The target was an ABM domain-containing protein from the fungus Cladophialophora, possibly a single domain of the full protein. Its site spanned a helical face and the neighbouring loop and strands, mixing charged side chains with nonpolar patches. The binder was an antibody Fv. All structures and binding outcomes here were computed, not measured.

Target sequence: MKEPFYIMAIRPPVIEAIQPFTEYVQANEPGCLHYQMFQPADAEPGNGAIIFIEQWKDMEALEQHRAGEQYRALMARAKNEGLLTGPPDVKVLQPVGGFGPR

Starting design: VH: QVQLQQSDAELVKPGASVKISCKASGYIDKLSFMHWVKQKPEQGLEWIGYIVILSGSTKYNEKFKGKATLTADKSSSTAYMQLNSLTSEDSAVYFCKMDLFDYWGQGTTLTVSS VL: DIVMTQSQKFMSTSLGNRVSVTCKASQNVKSYLAWFQQKPGQSPKTLIYSASYRASGVPDRFTGSGSGTDFTLTINNVQSEDLAEYFCQQDYSLPYTFGGGTKLEIK

Predicted structure:
Amino acid sequence: MKEPFYIMAIRPPVIEAIQPFTEYVQANEPGCLHYQMFQPADAEPGNGAIIFIEQWKDMEALEQHRAGEQYRALMARAKNEGLLTGPPDVKVLQPVGGFGPR
Amino acid sequence: QVQLQQSDAELVKPGASVKISCKASGYIDKLSFMHWVKQKPEQGLEWIGYIVILSGSTKYNEKFKGKATLTADKSSSTAYMQLNSLTSEDSAVYFCKMDLFDYWGQGTTLTVSS
Amino acid sequence: DIVMTQSQKFMSTSLGNRVSVTCKASQNVKSYLAWFQQKPGQSPKTLIYSASYRASGVPDRFTGSGSGTDFTLTINNVQSEDLAEYFCQQDYSLPYTFGGGTKLEIK
């Protein structure tokens, strides 16, 4: 993909490990245009999956992110702590309507 | 819970081509890297390259450019490696490996005999 | 290309001992270093990611250490099932490269 695109990822609840990583991405990866974590509003605290909405400049930016030390270290830590039970549910999103933030 | 199933062993003649498959069973992150690795008896491991199943994007070890071609079918979660202009130096076991969870295929033995 | 050197091709030990498998990179690879175990007739299995993180299901008697150019896989309290070949790999810079392997034998 040569144009900005979105992905959605559903991951186990690893918020305390993720926050420093999001700060790193914000500071160091300008190809990441949007990176935000959500949780269903009715989820119990500390439970329920975390929904990531990410926007990337192009596929190269996303692939460099996933090849990077910070991403790989986070994933290794999550596996070592038993926070991952399998691959995350990841979808590349195609716009079908609506509008972005005002 | 993800298994990588590779195609069966191949016996081929020099100069031929072969296409080895690697099918993921179960759900995978199609943005992950699917790696290919060559292992010759008693000579260790060489990284051939990777493909991203969803995008078809590839990176190759320069040593294998022209020898190996990586492709994928995103709908079936299957990666392919085609090896061209085969010689006895291509006789090896070839593995696919998914990056995030380090799932390894069972290996595909290629024998190039004259 | 970054050359990964495992200077010991063969190592021999007894049950319960501690062994260290070393791996040296020709250039700084930071912590982009993995360790794999391969038993005869099997696919490799990942033991360690990112120099020191243990893969799921790997016993804690396996530990990885080091950064930069010098890395060590330590196996404490060696068990009979640890009979295998051990490889390091850098994934810092393309092409990714493997060490030549170290075969561990148990007396």
């Amino acid at each position: 993909m040569k144009e900005p695109f979105y992905i959605m990822a559903i991951r186990p609840p690893v918020i305390e490990a993720i926050q420093p990583f999001t700060e790193y991405v914000q500071a160091n990866e300008p190809g990441c245009l949007h990176y935000q974590m959500f949780q269903p509003a009715d989820a119990e605290p500390g439970n329920g999956a975390i929904i990531f909405i990410e926007q990337w400049k192009d596929m190269e930016a996303l692939e460099q992110h996933r090849a990077g030390e910070q991403y790989r270290a986070l994933m290794a830590r999550a596996k070592n702590e038993g926070l991952l039970t399998g691959p995350p549910d990841v979808k590349v999103l195609q716009p079908v309507g609506g509008f972005g933030p005002r | 819970q993800v298994q990588l199933q590779q195609s069966d062993a191949e016996l081929v003649k020099p100069g031929a081509s072969v296409k080895i498959s690697c099918k993921a069973s179960g759900y995978i992150d199609k943005l992950s890297f699917m790696h290919w690795v060559k292992q010759k008896p008693e000579q260790g491991l060489e990284w051939i390259g990777y493909i991203v199943i969803l995008s078809g994007s590839t990176k190759y070890n320069e040593k294998f450019k022209g020898k190996a071609t990586l492709t994928a079918d995103k709908s079936s979660s299957t990666a392919y490696m085609q090896l061209n202009s085969l010689t006895s130096e291509d006789s090896a076991v070839y593995f696919c490996k998914m990056d995030l969870f380090d799932y390894w295929g069972q290996g595909t033995t290629l024998t190039v005999s004259s | 290309d970054i050359v990964m050197t495992q200077s010991q091709k063969f190592m021999s030990t007894s049950l319960g001992n501690r062994v260290s498998v070393t791996c040296k990179a020709s250039q700084n690879v930071k912590s982009y270093l993995a360790w794999f175990q391969q038993k005869p007739g099997q696919s490799p299995k990942t033991l360690i990611y990112s120099a020191s993180y243990r893969a799921s299901g790997v016993p804690d008697r396996f530990t990885g250490s080091g950064s930069g150019t010098d890395f060590t896989l330590t196996i404490n309290n060696v068990q009979s099932e640890d009979l295998a070949e051990y490889f390091c790999q850098q994934d810092y810079s393309l092409p990714y490269t493997f060490g030549g392997g170290t075969k561990l034998e148990i007396k």

Heavy- and light-chain residues carry the prefixes H: and L:, target residues carry none, and numbering is sequential along each chain.

Step 1 changed H:Lys30 to Leu and L:Tyr32 to Leu. The lysine had no stable target contact, while the CDR-L1 tyrosine lay against Gly68, Glu69 and Arg72 and hydrogen-bonded to the Glu69 backbone. Per the model, the pair probably enhanced recognition, and it became the current lead. H:Leu30 stayed off the target and L:Leu32 still met Glu69 and Arg72. L:Ser31 gained a hydrogen bond to Glu69, but H:Asp102 lost its salt bridge with Lys79, so the contacts left the gain unexplained.

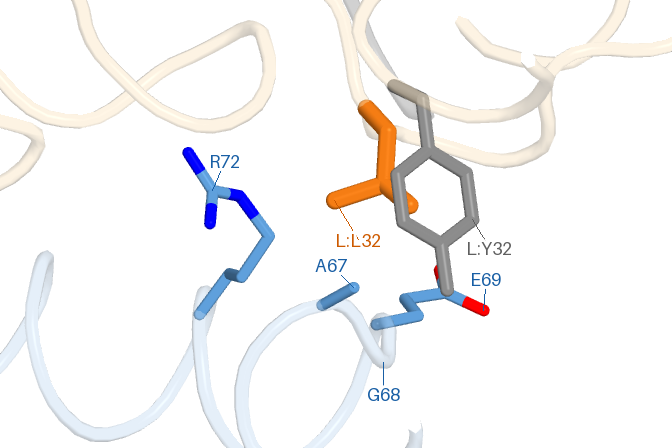
L:Tyr32 to Leu near Gly68, Glu69 and Arg72, with the old side chain gray, the new one orange and target residues blue. These views use one predicted model apiece and draw its polar contacts as dashes; the text follows the consensus of the predictions, so the two can differ.

Step 2 changed H:Leu54 to Tyr in CDR-H2 and framework L:Tyr49 to Asp. The leucine had rested on Val92, and the tyrosine had only grazed Ala76. Carrying both mutations, the binder was predicted to improve on the current lead, and both were kept. H:Tyr54 reached Met1 as well as Val92, and L:Asp49 formed a salt bridge with Lys79. Giving that lysine an acidic partner again plausibly helped, though the two effects were not separated.

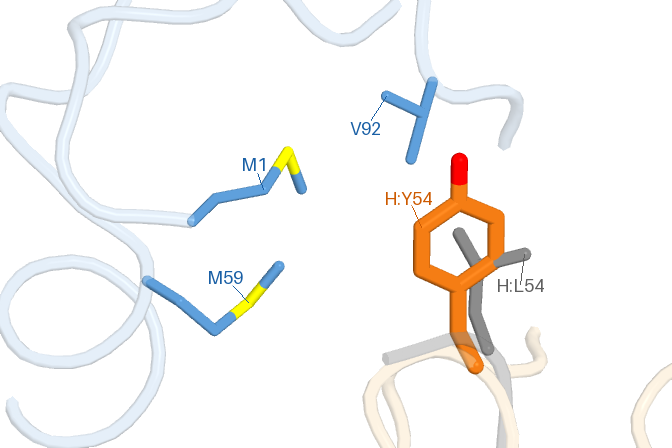
H:Leu54 to Tyr beside Met1, Met59 and Val92.

Step 3 changed L:Ser31 to Thr, L:Ala55 to Asn and L:Ser56 to Leu. The first had hydrogen-bonded to Glu69; the other two, in CDR-L2, had no lasting contact. This variant was expected to bind more strongly and became the current lead. L:Thr31 kept the hydrogen bond, L:Asn55 brushed Lys79, and L:Leu56 settled on Thr85. Three CDR-H2 contacts also appeared: H:Tyr50 hydrogen-bonded to Glu63, H:Val52 met Met59, and H:Lys59 paired with Glu60. The gain may have reflected better seating of the whole Fv.

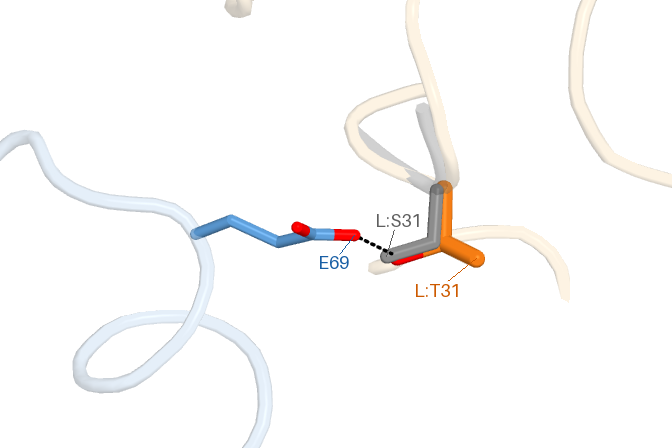
L:Ser31 to Thr next to Glu69.

Step 4 changed H:Asp99 to Ser, L:Asp49 to Arg and L:Leu56 to Gly. The aspartates had formed salt bridges with Arg72 and Lys79, respectively, and the leucine had covered Thr85. Checked in silico, the set looked like a large binding downgrade and was dropped. The model could not place the binder reliably. Removing two acids and putting a positive charge near Lys79 probably spoiled the charge match.

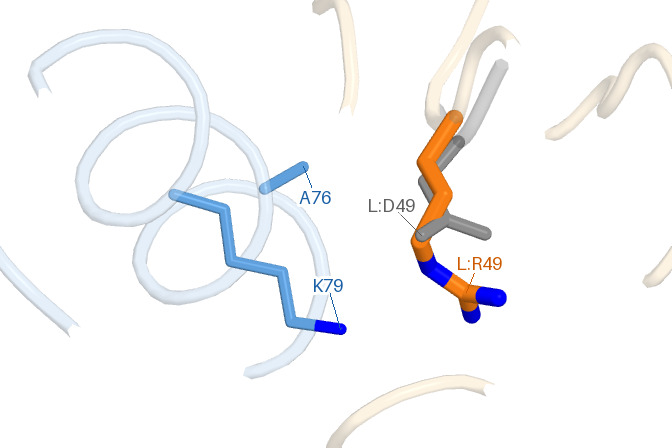
L:Asp49 to Arg with Ala76 and Lys79.

Step 5 changed H:Ser32 to Asp and H:Tyr54 to Leu. The serine had skimmed Arg66, and the tyrosine had spanned Met1 and Val92. The model suggested that recognition was left intact, and the current lead stayed. H:Asp32 formed no salt bridge with Arg66, and H:Leu54 touched only Val92. The Met1 contact thus seemed dispensable, although shifts elsewhere could have offset its loss.

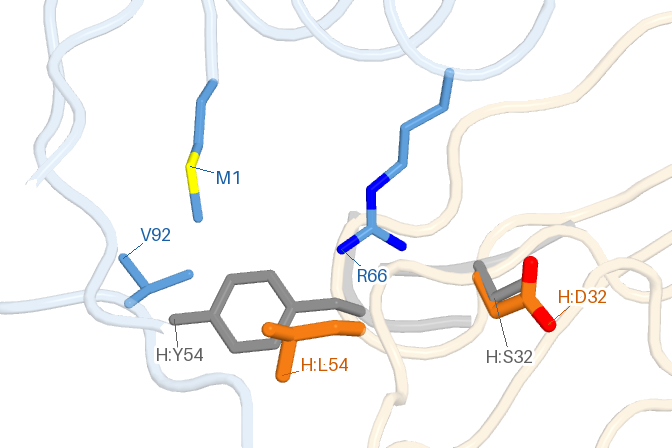
H:Tyr54 to Leu and H:Ser32 to Asp with Met1, Arg66 and Val92.

Step 6 changed H:Ser55 to Leu and L:Arg54 to Tyr. The serine had sat against Met59, and the arginine's backbone had hydrogen-bonded to Asn80. With these mutations, predicted binding fell below the current lead, so neither was kept. H:Leu55 added Met1, and L:Tyr54 retained the backbone bond while leaning on Asn80. However, H:Leu31 lost Met59, perhaps because the bulkier H:Leu55 displaced it.

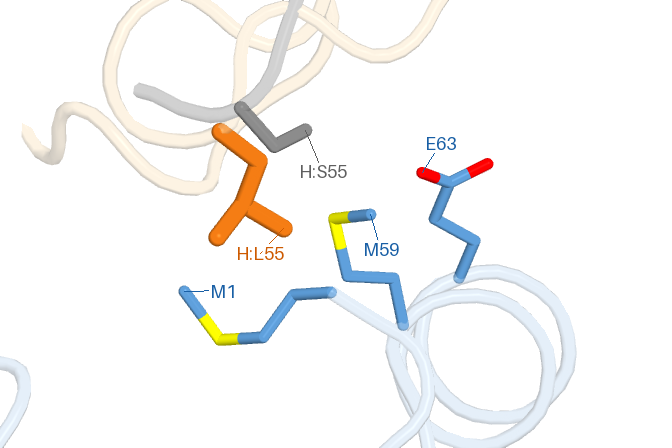
H:Ser55 to Leu near Met1, Met59 and Glu63.

Step 7 changed H:Asp99 to Gln, H:Tyr103 to Ile and L:Asn55 to Tyr. The old residues had paired with Arg72, rested on Pro87 and brushed Lys79, respectively. The variant was expected to bind more weakly than the current lead and was set aside. H:Gln99 only grazed Arg66 and Arg72, H:Ile103 left the target, and the H:Tyr50, H:Val52 and L:Leu56 contacts from step 3 disappeared. A new hydrogen bond from L:Tyr55 to Lys79 apparently could not compensate.

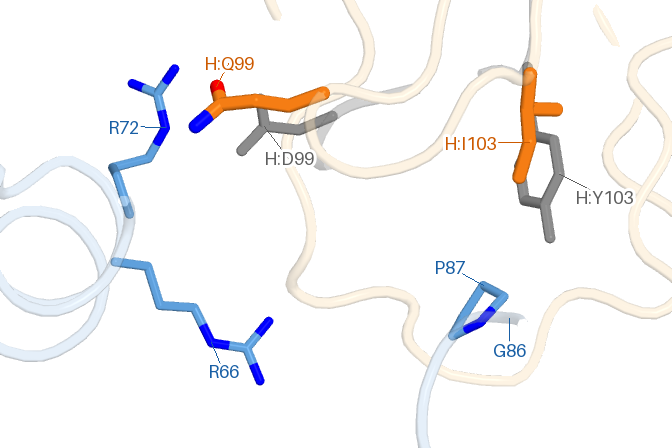
H:Asp99 to Gln and H:Tyr103 to Ile with Arg66, Arg72 and Pro87.

Step 8 changed H:Phe33 to Leu, H:Leu100 to His and L:Thr31 to Glu. The CDR-H1 phenylalanine had covered Glu63, Arg66 and Ala67. The CDR-H3 leucine had met Tyr71 and Met75, with a backbone hydrogen bond to Lys79, and the threonine had bonded to Glu69. In silico, this looked like a severe loss of binding, and it was discarded. H:Leu33 lost the target, H:His100 added Arg72 but lacked the backbone bond, and the CDR-H2 gains of step 3 vanished. L:Glu31 sat close to Glu69, where repulsion likely compounded the damage.

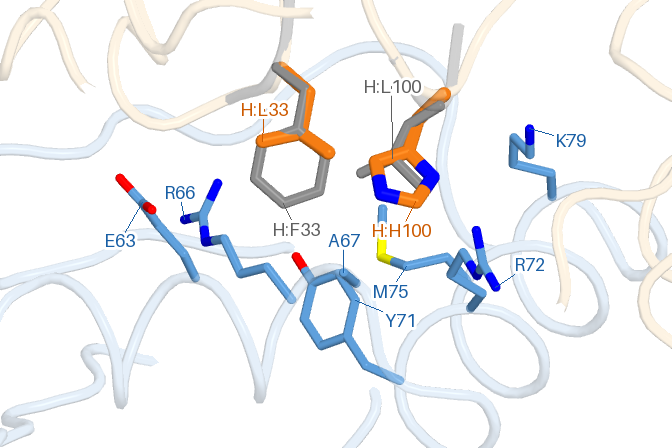
H:Leu100 to His and H:Phe33 to Leu along Glu63, Arg66, Ala67, Tyr71, Met75 and Lys79.

Step 9 changed H:Lys59 to Asn and H:Phe101 to Trp. The lysine had paired with Glu60, and the CDR-H3 phenylalanine had nestled against Lys79, Leu84, Gly86 and Pro87. Per the model, recognition was probably unchanged, and the current lead stood. H:Asn59 gave up the salt bridge, while H:Trp101 extended to Met75 and Thr85. The effects may have cancelled, or both may have been small.

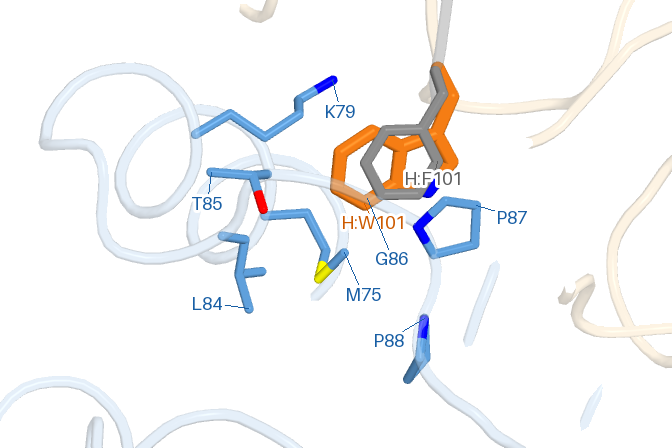
H:Phe101 to Trp among Met75, Lys79, Leu84, Thr85 and Pro87.

Step 10 changed H:Tyr27 to Gln and H:Asp99 to Phe. The CDR-H1 tyrosine had lain along Pro87, Pro88 and Asp89, hydrogen-bonding to the Pro88 and Val90 backbones; the aspartate had paired with Arg72. Carrying these, the binder showed poorer computed binding than the current lead and was not retained. H:Gln27 touched Asp89 and bonded to the Pro87 backbone, and H:Phe99 met Arg72 without balancing its charge. Losing the tyrosine ring, the salt bridge and the CDR-H2 gains of step 3 could each have contributed.

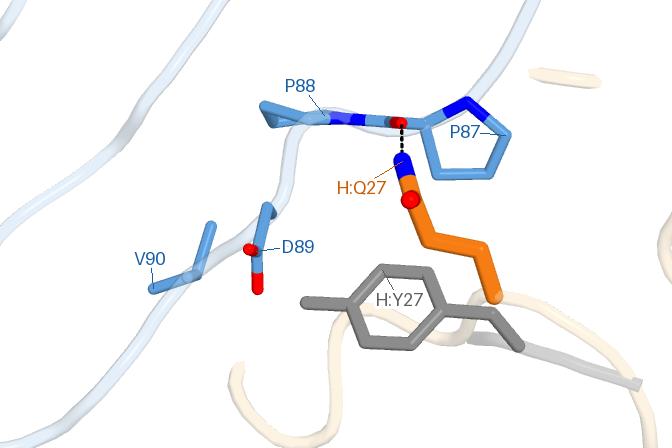
H:Tyr27 to Gln along Pro87, Pro88, Asp89 and Val90.

Step 11 changed H:Phe33 to Trp, L:Leu32 to Phe and L:Tyr53 to Phe. H:Phe33 had covered Glu63, Arg66 and Ala67, L:Leu32 had met Glu69 and Arg72, and L:Tyr53 had rested on Ala76, Arg77 and Asn80. Weaker binding was predicted, so the current lead remained. H:Trp33 kept only Ala67, L:Phe32 lost Arg72, and L:Phe53 lost Arg77. H:Tyr50 and H:Val52 also left Glu63. The new rings seemingly fitted the helical face less well, despite a new salt bridge from L:Lys30 to Glu69.

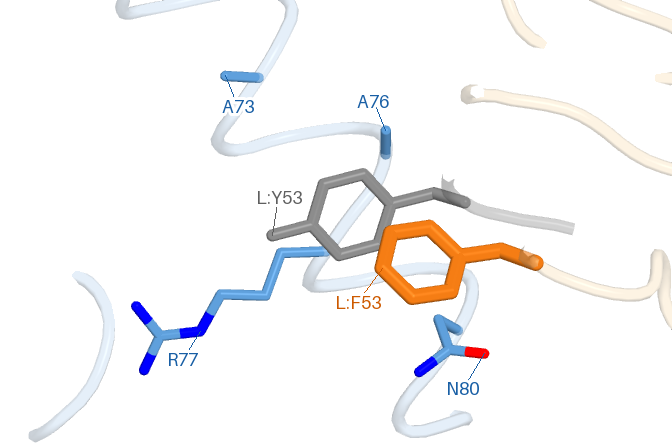
L:Tyr53 to Phe beside Ala76, Arg77 and Asn80.

Step 12 changed H:Leu31 to Met and L:Leu56 to Phe. H:Leu31 had occupied a hydrophobic patch of Ile7, Met59, Leu62 and Val92, and L:Leu56 had covered Thr85. Checked in silico, the pair looked like a wash and was not adopted. H:Met31 met Phe5, Met59 and Val92 and gained a backbone hydrogen bond to Arg66, while L:Phe56 stayed on Thr85. Both spots appeared to tolerate another nonpolar side chain.

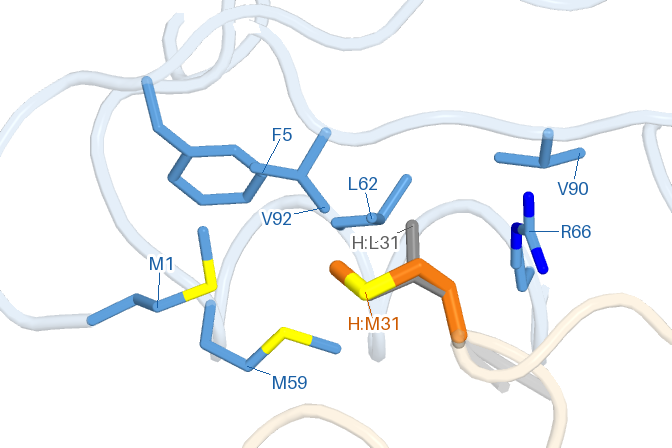
H:Leu31 to Met among Phe5, Met59, Leu62, Arg66 and Val92.

Step 13 changed H:Asp29 to Trp, H:Leu31 to Asp and H:Tyr54 to Trp. The aspartate had paired with Arg66 and touched Val90, the leucine had filled the hydrophobic patch, and the tyrosine had spanned Met1 and Val92. The model indicated that recognition was probably impaired, and the set was dropped. H:Asp31 took over the Arg66 salt bridge but abandoned the patch, and H:Phe33 lost Ala67. Vacating the patch probably cost more than H:Trp29 gained at Pro87 and Pro88 or H:Trp54 at Met59.

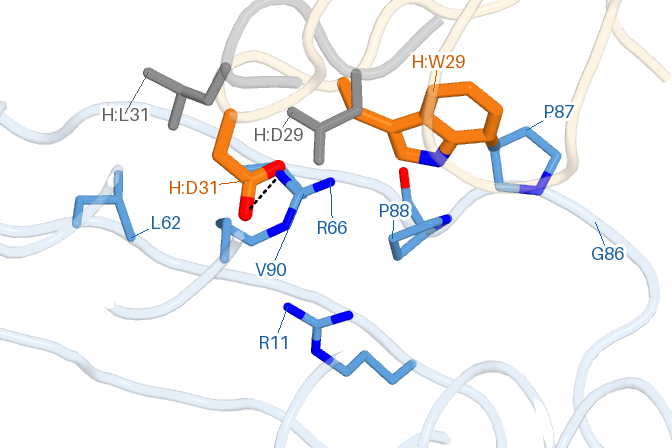
H:Leu31 to Asp and H:Asp29 to Trp near Leu62, Arg66, Pro87, Pro88 and Val90.

Step 14 changed L:Asp49 to Tyr and L:Asn55 to Ala, restoring both starting residues. The aspartate had paired with Lys79, and the asparagine had brushed it. Thus altered, the binder was predicted to bind less well than the current lead, which stayed. L:Tyr49 leaned on Lys79 and L:Ala55 lost contact. The missing salt bridge was the likelier cause, even though L:Lys30 gained one with Glu69.

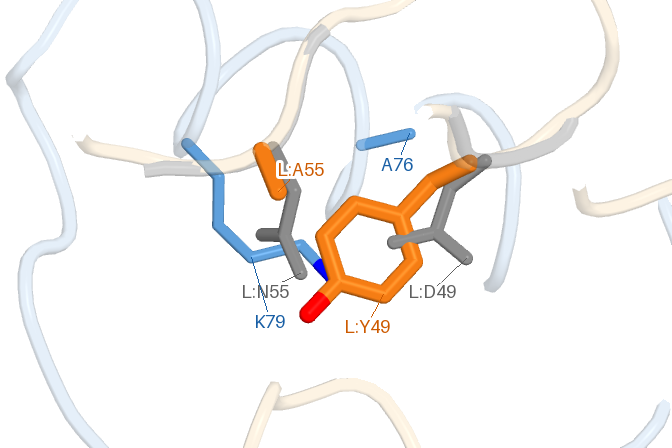
L:Asp49 to Tyr and L:Asn55 to Ala with Ala76 and Lys79.

Step 15 changed H:Ile28 to Val, H:Phe101 to Trp and L:Asp49 to Glu. The isoleucine had grazed Pro87, the phenylalanine had sat against Lys79, Leu84, Gly86 and Pro87, and the aspartate had paired with Lys79. Expected binding was on par with the current lead, and nothing was carried forward. H:Val28 lost contact, H:Trp101 added Thr85, and L:Glu49 preserved the salt bridge, suggesting that charge mattered more there than length.

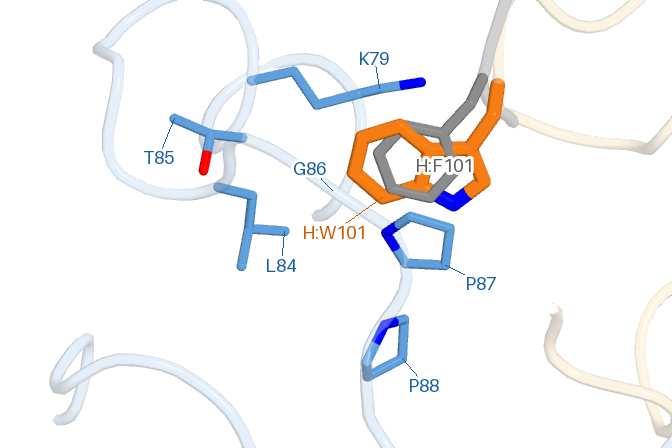
H:Phe101 to Trp against Lys79, Leu84, Thr85, Gly86 and Pro87.

The best design overall came from step 3 and carried H:Leu30, H:Tyr54, L:Thr31, L:Leu32, L:Asp49, L:Asn55 and L:Leu56. Its predicted binding was far better than that of the start, with moderate confidence in the modelled interface.

Final design: VH: QVQLQQSDAELVKPGASVKISCKASGYIDLLSFMHWVKQKPEQGLEWIGYIVIYSGSTKYNEKFKGKATLTADKSSSTAYMQLNSLTSEDSAVYFCKMDLFDYWGQGTTLTVSS VL: DIVMTQSQKFMSTSLGNRVSVTCKASQNVKTLLAWFQQKPGQSPKTLIDSASYRNLGVPDRFTGSGSGTDFTLTINNVQSEDLAEYFCQQDYSLPYTFGGGTKLEIK

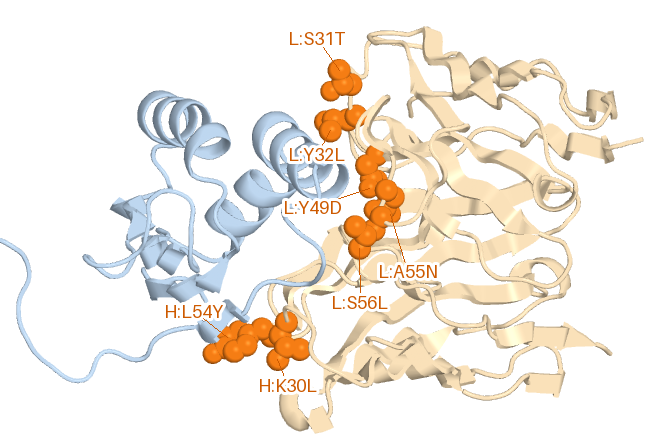
The final complex, with the target pale blue, the binder pale orange and side chains that differ from the start as orange spheres.

Because mutations always came in groups, the preferences of single positions remained inferences. The predictions favored acids facing the target's basic residues: Asp or Glu at L:49 for Lys79, and Asp at H:99 for Arg72, which L:Asp91 also engaged. They favored Leu or Met at H:31 for the Met59 and Val92 patch, Phe at H:33 over Glu63, Arg66 and Ala67, Tyr at H:27 along Pro87 to Val90, and Phe or Trp at H:101 by Leu84 and Pro87. The best model also paired H:Asp29 with Arg66 and offered hydroxyls to Glu63 from H:Tyr50 and H:Ser57, and to Glu69 from L:Thr31. Extra bulk alone brought no reliable predicted gain. The predictions argued against like charges beside Lys79 or Glu69, an acid at H:31, resizing H:Phe33, and stripping the charge from H:99 or L:49.